# Mutating a minibinder against ribokinase

The target is ribokinase: MSCLVVIGSMTTDFVVNTVRPPQMGETIEGEQFETFFGGKGANQAVVAARLGAEVSMIGAVGDDTFGEEILANLTDCGVDTSGVKIIPDQSSGSAHITVVDGDNAIVIVLGANGDVEPQLIAEADELLADVTCILLQNELPVEVVEYVIDYCHQRNITLLYDPAPAREISIDLLEKVDYLTPNETEFSVLFPEQTISDALANYPNQLIVTLGDKGVKYHDGTEIVHVPAPTIDKVVDSTGAGDTFNGALAVQLSKGKTLKEAIRFASAAAALSVTKRGAQTGAPTEQEVNVQLAQDH

The starting design is a 74-residue minibinder: SRSPRALAVIFYATMAAMLRAMGASEEELEYFRREYEALLEKYGGVDTEENLNRFYRDLMRVLDAMLRELRARR

In silico complex, binder last:
């Protein structure tokens, strides 16, 4: 009985391989092109749905064909899009990625994601009535992120906050979040001049620091727990590993799993996601994660 | 910290690549290039963030219209 709501971003990601970045006045040569559905919100919603959760999306798209395709993709993945607003006269969010010799430059255009307002959440009371966990990230306007943190706190709704990309937020607001999942870079922004160990001790069962291939650390109320990452033979695409972790973590927590069980599951899910291309297309099934967990013992 | 003009070039490059992947003819790609250049001129060479945002919105509308036509043929 998992009813998850993701409040977050949706994008179309344009990826071009070139021999070099274009200069002003220059035509690009030697192109290979792909599109991916992206945005941390959409990625986490798709992950959670693929793991068998009932998932609704709250956010915004433009009134363009990209918005239509984003919503169609979410629906095809089993995500309820009734909470998504279509913003007239606005482009859907996008990422423009140029890749040169495996090195990339990313330009994010918020588009409709930047037009999300607190009113959208305030008007979603029916959608949120039976929610067990809300997922939130830092790809919406700061005012909206802060509103959602307060909204959840006041209503005792479990909030899993993925503080990505890195952004400063007040300690008062951080303390209202049930689960906070920074990576090392985001941790440094949120807790300047603190060690991970010191911060973990101050936020037991709340602060969960991801360490990439070194796994995950959190404090269980008694001690710091280090959950190692599963060994992966071949990395195909590490894009979306963090979104897979957060989506999987939310699903497990919404099922009433212990935090340790949920983190082990989420870490295995994230590890599997890097063996496939694309953040959404690489998302594992529950069966695939369970097979991975059995192999790690 | 890329200049607005450098960002405009990146947007054009990724959008043109998409049109090519969707089967745009050389004539359609040339049309898109001319629209891109006209929008650069319209917004003063895209030398400010404000002009970049206006440029992007208009270029995306051109892209969207062309994609609708290309999909209708497929």
């Amino acid at each position: 009985m998992s009813c998850l709501v993701v409040i977050g971003s949706m994008t179309t990601d344009f990826v071009v391989n070139t021999v070099r970045p274009p200069q002003m006045g220059e035509t690009i040569e030697g192109e290979q092109f792909e599109t991916f559905f992206g945005g941390k919100g959409a990625n986490q919603a798709v992950v959670a749905a693929r793991l068998g959760a009932e998932v609704s999306m709250i956010g915004a798209v433009g009134d363009d064909t990209f918005g239509e395709e984003i919503l169609a993709n979410l629906t095809d993945c089993g995500v309820d899009t009734s909470g998504v607003k279509i913003i007239p006269d606005q482009s859907s969010g996008s990422a423009h990625i140029t890749v040169v010799d495996g090195d990339n430059a990313i330009v994010i255009v918020l588009g409709a994601n930047g037009d999300v307002e607190p009113q959208l959440i305030a008007e979603a009371d029916e959608l949120l009535a039976d929610v067990t966990c809300i997922l939130l990230q830092n790809e919406l306007p700061v005012e909206v992120v802060e509103y959602v943190i307060d909204y959840c706190h006041q209503r005792n709704i479990t909030l899993l906050y993925d503080p990505a990309p890195a952004r400063e937020i007040s300690i008062d607001l951080l303390e209202k979040v049930d689960y906070l999942t920074p990576n090392e870079t985001e941790f440094s922004v949120l807790f300047p001049e603190q060690t991970i160990s010191d911060a973990l001790a101050n936020y037991p069962n709340q602060l969960i620091v991801t360490l990439g291939d070194k796994g995950v650390k959190y404090h269980d109320g008694t001690e710091i727990v280090h959950v190692p990452a599963p060994t992966i033979d071949k990395v195909v695409d590490s894009t979306g590993a963090g979104d897979t972790f957060n989506g999987a973590l939310a699903v497990q927590l919404s099922k009433g799993k212990t935090l340790k069980e949920a983190i082990r599951f989420a870490s295995a899910a994230a590890a599997l996601s890097v063996t496939k291309r694309g953040a959404q297309t690489g998302a594992p099934t529950e069966q695939e994660v369970n097979v991975q967990l059995a192999q790690d013992h | 910290s890329r200049s607005p003009r450098a960002l405009a070039v990146i947007f054009y490059a990724t959008m043109a690549a998409m049109l090519r992947a969707m089967g745009a003819s050389e004539e359609e790609l040339e049309y898109f290039r001319r629209e891109y250049e006209a929008l650069l001129e319209k917004y003063g060479g895209v030398d400010t963030e404000e002009n970049l945002n206006r440029f992007y919105r208009d270029l995306m509308r051109v892209l969207d219209a062309m994609l609708r036509e290309l999909r209708a043929r497929r």

Every structure and outcome here is a computational prediction, untested by experiment.

## Leucine 63 to tyrosine

The binder's Leu63, on helix 3, rests against the target's Phe14 and Phe66. Mutating it to tyrosine is predicted to weaken binding, so the starting design remains the current lead.

The prediction cannot place this candidate reliably, leaving no new contacts to interpret. A larger, polar-tipped ring may fit poorly beside the phenylalanines.

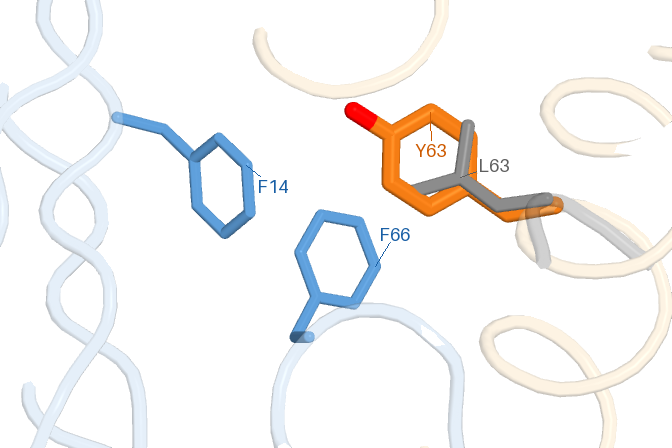
Leucine 63 to tyrosine beside target Phe14 and Phe66, with the old side chain gray, the new one orange and target residues blue. Each close-up shows one of several predicted models, with close polar atoms joined by dashes; a bond that most other predictions lack is treated as absent in the text.

## Alanine 13 to isoleucine

Ala13, on the binder's helix 1, makes no consistent contact with the target. With isoleucine here, the candidate comes out ahead in the prediction and becomes the current lead.

Ile13 reaches target Pro22, and the added hydrophobic contact plausibly helps. Elsewhere, binder Tyr12 meets target Thr27, and binder Arg20 forms a salt bridge with target Glu29.

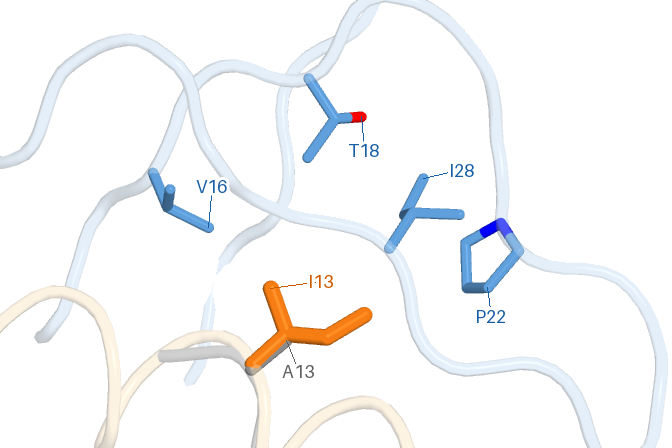
Alanine 13 to isoleucine among target Val16, Thr18, Pro22 and Ile28.

## Phenylalanine 11 to isoleucine, methionine 18 to alanine

Both mutations shrink side chains on helix 1. Binder Phe11 touches target His96, Val107 and Val109, while binder Met18 lies against target Phe14, Phe33 and Phe66. Predicted binding is essentially unchanged, and the pair is not kept.

Ile11 retains the same partners, whereas Ala18 no longer reaches target Phe66. The mutations could each be neutral, or their effects could cancel.

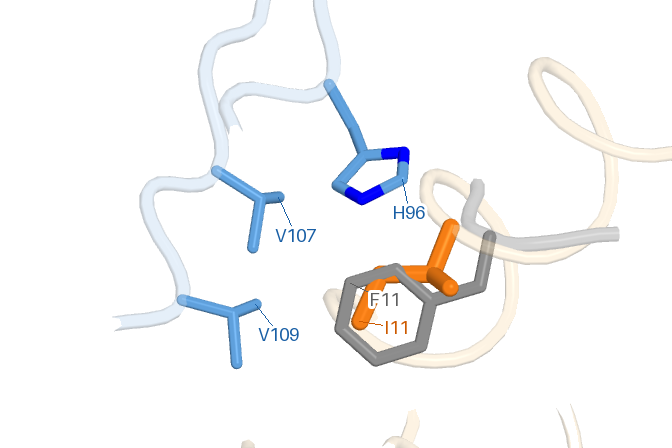
Phenylalanine 11 to isoleucine with target His96, Val107 and Val109.

## Leucine 7 to glutamine, phenylalanine 11 to isoleucine

The same mutation of binder Phe11 now comes with glutamine in place of Leu7, a helix 1 neighbor that also touches target Val107. This candidate comes out far ahead in the prediction, and both mutations carry forward.

Each new side chain keeps its predecessor's partners. Binder Tyr56 trades a hydrogen bond to target His96 for one to the backbone of target Ser92, but that also happens in the previous candidate. The contacts do not explain so large a gain, and neither mutation can take sole credit.

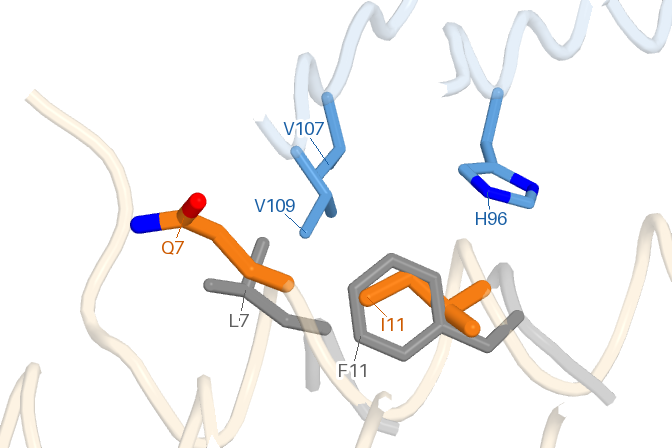
Leucine 7 to glutamine and phenylalanine 11 to isoleucine beside target His96, Val107 and Val109.

## Threonine 14 to aspartate

On helix 1, binder Thr14 nestles among target Phe14, Val16 and His96, hydrogen bonding to the histidine. Aspartate puts the candidate behind in the prediction, so threonine stays.

Asp14 hydrogen bonds to the target's His96, Thr98 and Ile97 backbone but loses touch with its Val16. The extra bonds probably fail to repay the cost of stripping water from a charged group in partly hydrophobic surroundings.

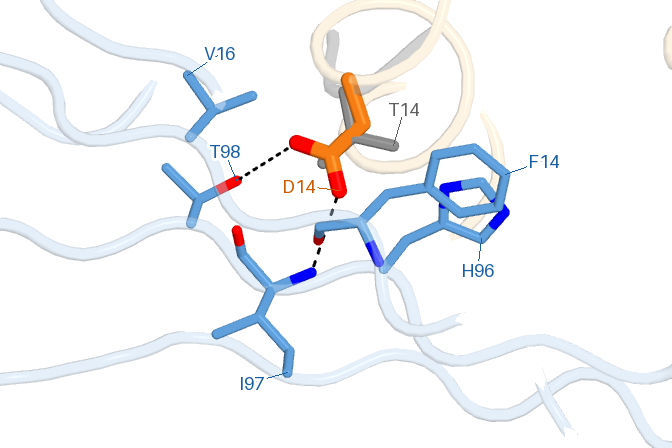
Threonine 14 to aspartate among target Phe14, Val16, His96, Ile97 and Thr98.

## Arginine 2 to leucine, methionine 22 to glutamate

Arg2, in the binder's opening loop, touches target Ala105, while Met22 on helix 1 has no lasting target contact. Together, leucine and glutamate are predicted to strengthen binding, and both join the current lead.

Leu2 only grazes target Ile106 and Val107, and Glu22 finds no regular partner. Farther away, binder Tyr56 regains its hydrogen bond to target His96, and binder Arg68 forms a salt bridge with target Glu68. The benefit may be indirect and cannot be assigned to either mutation.

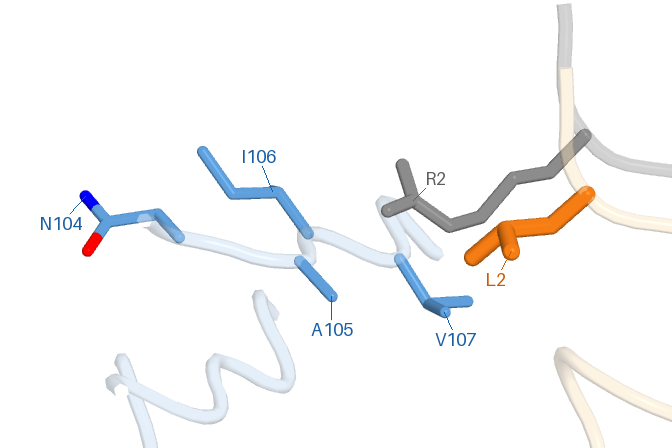
Arginine 2 to leucine near target Asn104, Ala105, Ile106 and Val107.

## Tyrosine 56 to serine

Binder Tyr56, on helix 3, contacts target Ser91, His96 and Val109 and hydrogen bonds to target Ser94 and His96. The serine candidate comes out ahead in the prediction and takes over as the current lead.

Ser56 keeps only target Val109. On helix 1, binder Tyr12 replaces Arg5 against target Met24, and binder Arg20 gains a hydrogen bond to target Thr27. Removing the bulky ring perhaps lets the binder settle more comfortably.

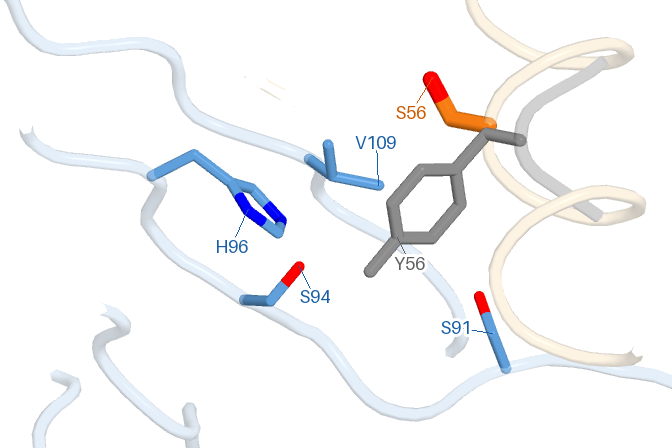
Tyrosine 56 to serine with target Ser91, Ser94, His96 and Val109.

## Methionine 18 to lysine

This mutation puts a charge on helix 1, where binder Met18 meets target Phe14, Phe33 and Phe66. The prediction shows little difference, and the current lead stands.

Lys18 still touches target Phe14 and Phe33, though not Phe66. Its long hydrocarbon stem likely substitutes for much of the methionine.

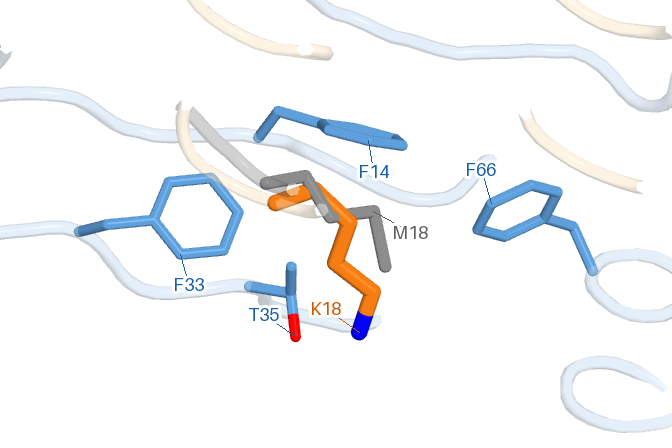
Methionine 18 to lysine beside target Phe14, Phe33, Thr35 and Phe66.

## Methionine 60 to serine

From helix 3, binder Met60 reaches target Phe14, Phe66 and Ser91. Serine leaves predicted binding about where it was and is not adopted.

Ser60 merely brushes target Ser91. Since losing the aromatic contacts costs so little, this position seems secondary in covering the phenylalanines.

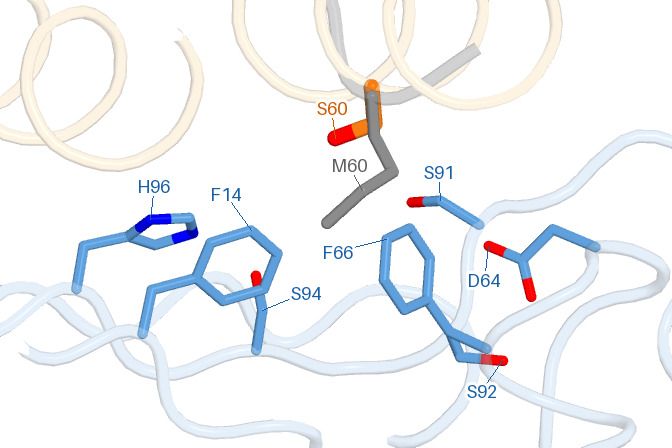
Methionine 60 to serine with nearby target residues, including Phe14, Phe66 and Ser91.

## Arginine 20 to serine

Binder Arg20, on helix 1, hydrogen bonds to target Thr27 and forms a salt bridge with target Glu31. The serine candidate finishes roughly level in the prediction, so arginine remains.

Ser20 has no stable target contact. Water may compete well for the arginine's polar partners, leaving those interactions with little net value.

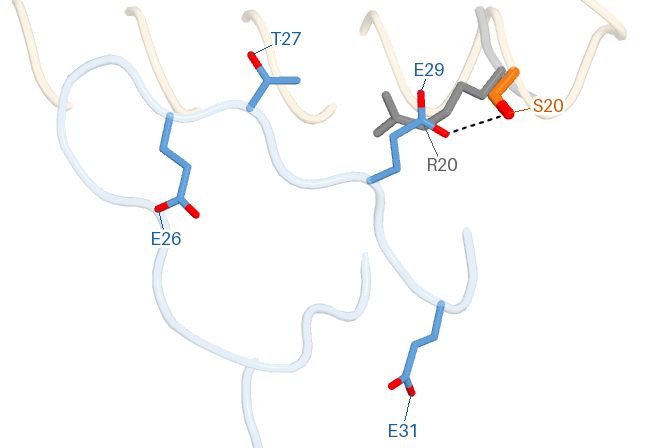
Arginine 20 to serine near target Glu26, Thr27, Glu29 and Glu31.

## Leucine 2 to methionine, asparagine 51 to glutamate

The binder's loop residue Leu2 skims target Val107, and Asn51 on helix 3 has no regular target partner. Changing them to methionine and glutamate hardly moves predicted binding, and neither is retained.

Met2 makes the same faint contact and Glu51 gains none, which suggests that both lie outside the core interface.

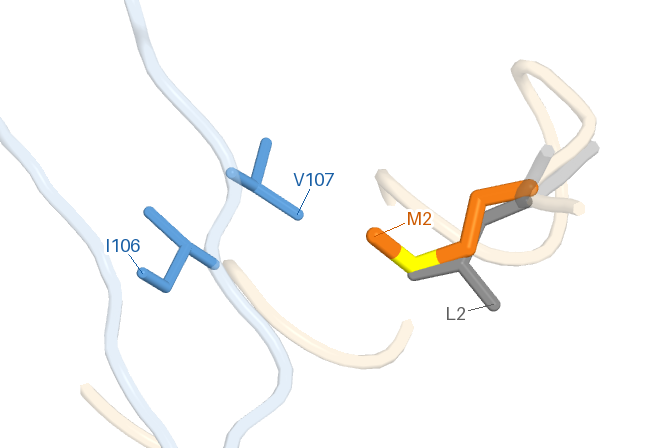
Leucine 2 to methionine beside target Ile106 and Val107.

## Leucine 63 to arginine

Back on helix 3, arginine replaces the binder leucine that sits against target Phe14 and Phe66. It is predicted to weaken binding sharply, and the current lead keeps Leu63.

Arg63 scarcely meets either ring, and binder Asp64 ends up near the like-charged target Asp64. Taken with the tyrosine result, this suggests that the site needs a compact, nonpolar side chain.

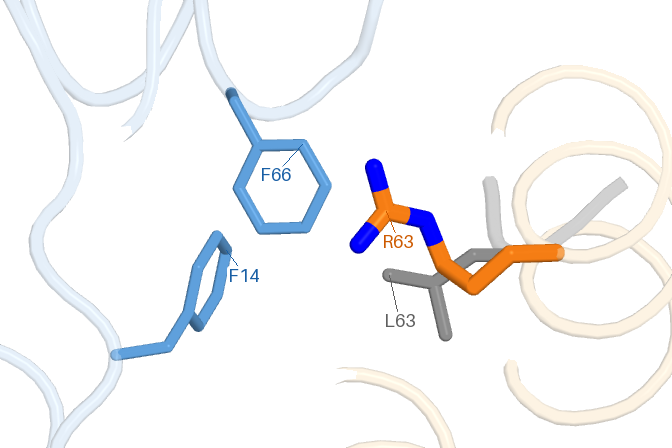
Leucine 63 to arginine with target Phe14 and Phe66.

## Methionine 15 to glutamate, arginine 68 to proline

Binder Met15, on helix 1, touches target His96. Binder Arg68, on helix 3, leans on target Thr65 and pairs with target Glu68. With glutamate and proline, the candidate about ties the current lead in the prediction and is set aside.

Glu15 still meets target His96, while Pro68 loses the arginine's contacts. Proline usually disrupts helices, but that may matter less near the end of the chain.

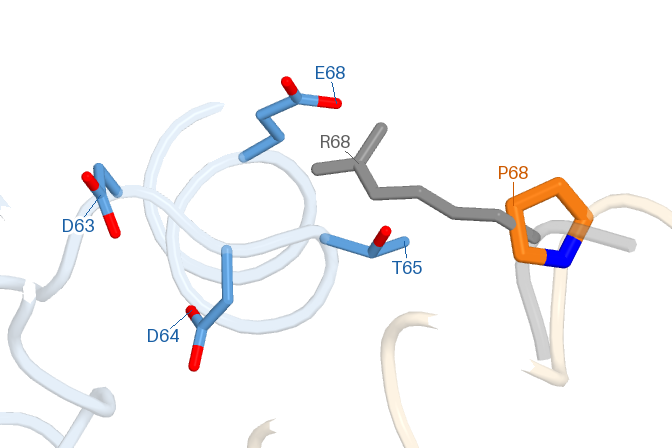
Arginine 68 to proline near target Asp63, Asp64, Thr65 and Glu68.

## Threonine 14 to methionine, arginine 68 to histidine

Methionine replaces binder Thr14, the hydrogen bond partner of target His96, and histidine replaces binder Arg68 beside target Thr65 and Glu68. The candidate falls far behind in the prediction, and neither mutation is kept.

Met14 extends to target Ile97 and Thr98 but lacks the hydrogen bond, and binder Ile10 and Met15 both lose target His96. His68 hydrogen bonds to target Thr65 but forms no salt bridge. Because the previous candidate tolerates losing Arg68, crowding at position 14 is the likelier cause, though neither mutation is tested alone.

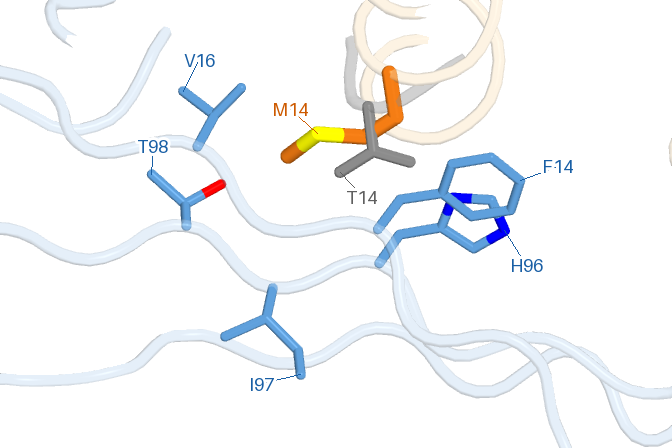
Threonine 14 to methionine among target Phe14, Val16, His96, Ile97 and Thr98.

## What ribokinase wants from a binder

The best design overall is the candidate that introduces Ser56: SLSPRAQAVIIYITMAAMLRAEGASEEELEYFRREYEALLEKYGGVDTEENLNRFSRDLMRVLDAMLRELRARR

It also carries Leu2, Gln7, Ile11, Ile13 and Glu22, and comes out far ahead of the start in the prediction, with a confidently modelled interface.

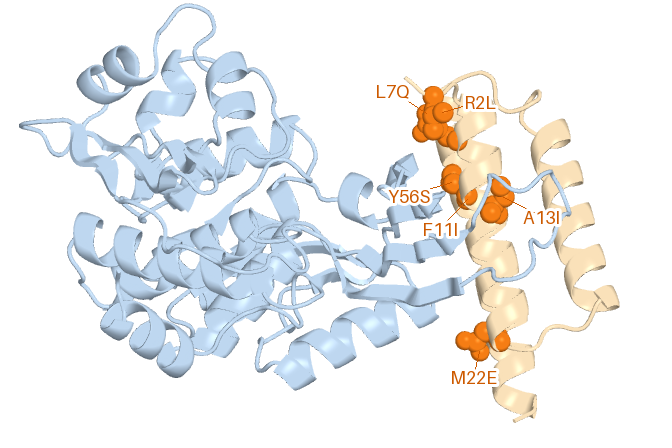
The final complex, with the target pale blue, the binder pale orange and side chains that differ from the start as orange spheres.

The predictions favor a largely hydrophobic face built from helices 1 and 3. Binder Ile10 and Ile11 cover target His96 and Val107, and isoleucine at position 13 reaches target Pro22 where alanine does not. Against target Phe14 and Phe66, binder position 63 fares better with leucine than with tyrosine or arginine. Beside target His96, binder position 14 appears to prefer a small, neutral hydrogen bonder like threonine, with charge and probably bulk best avoided.

At binder position 56, the predictions favor serine over tyrosine despite its fewer contacts. Gln7 with Ile11, and Leu2 with Glu22, are supported only as pairs. Binder positions 18, 20 and 60 tolerate the mutations tried, so a contact in the model does not always mean a contribution to predicted binding.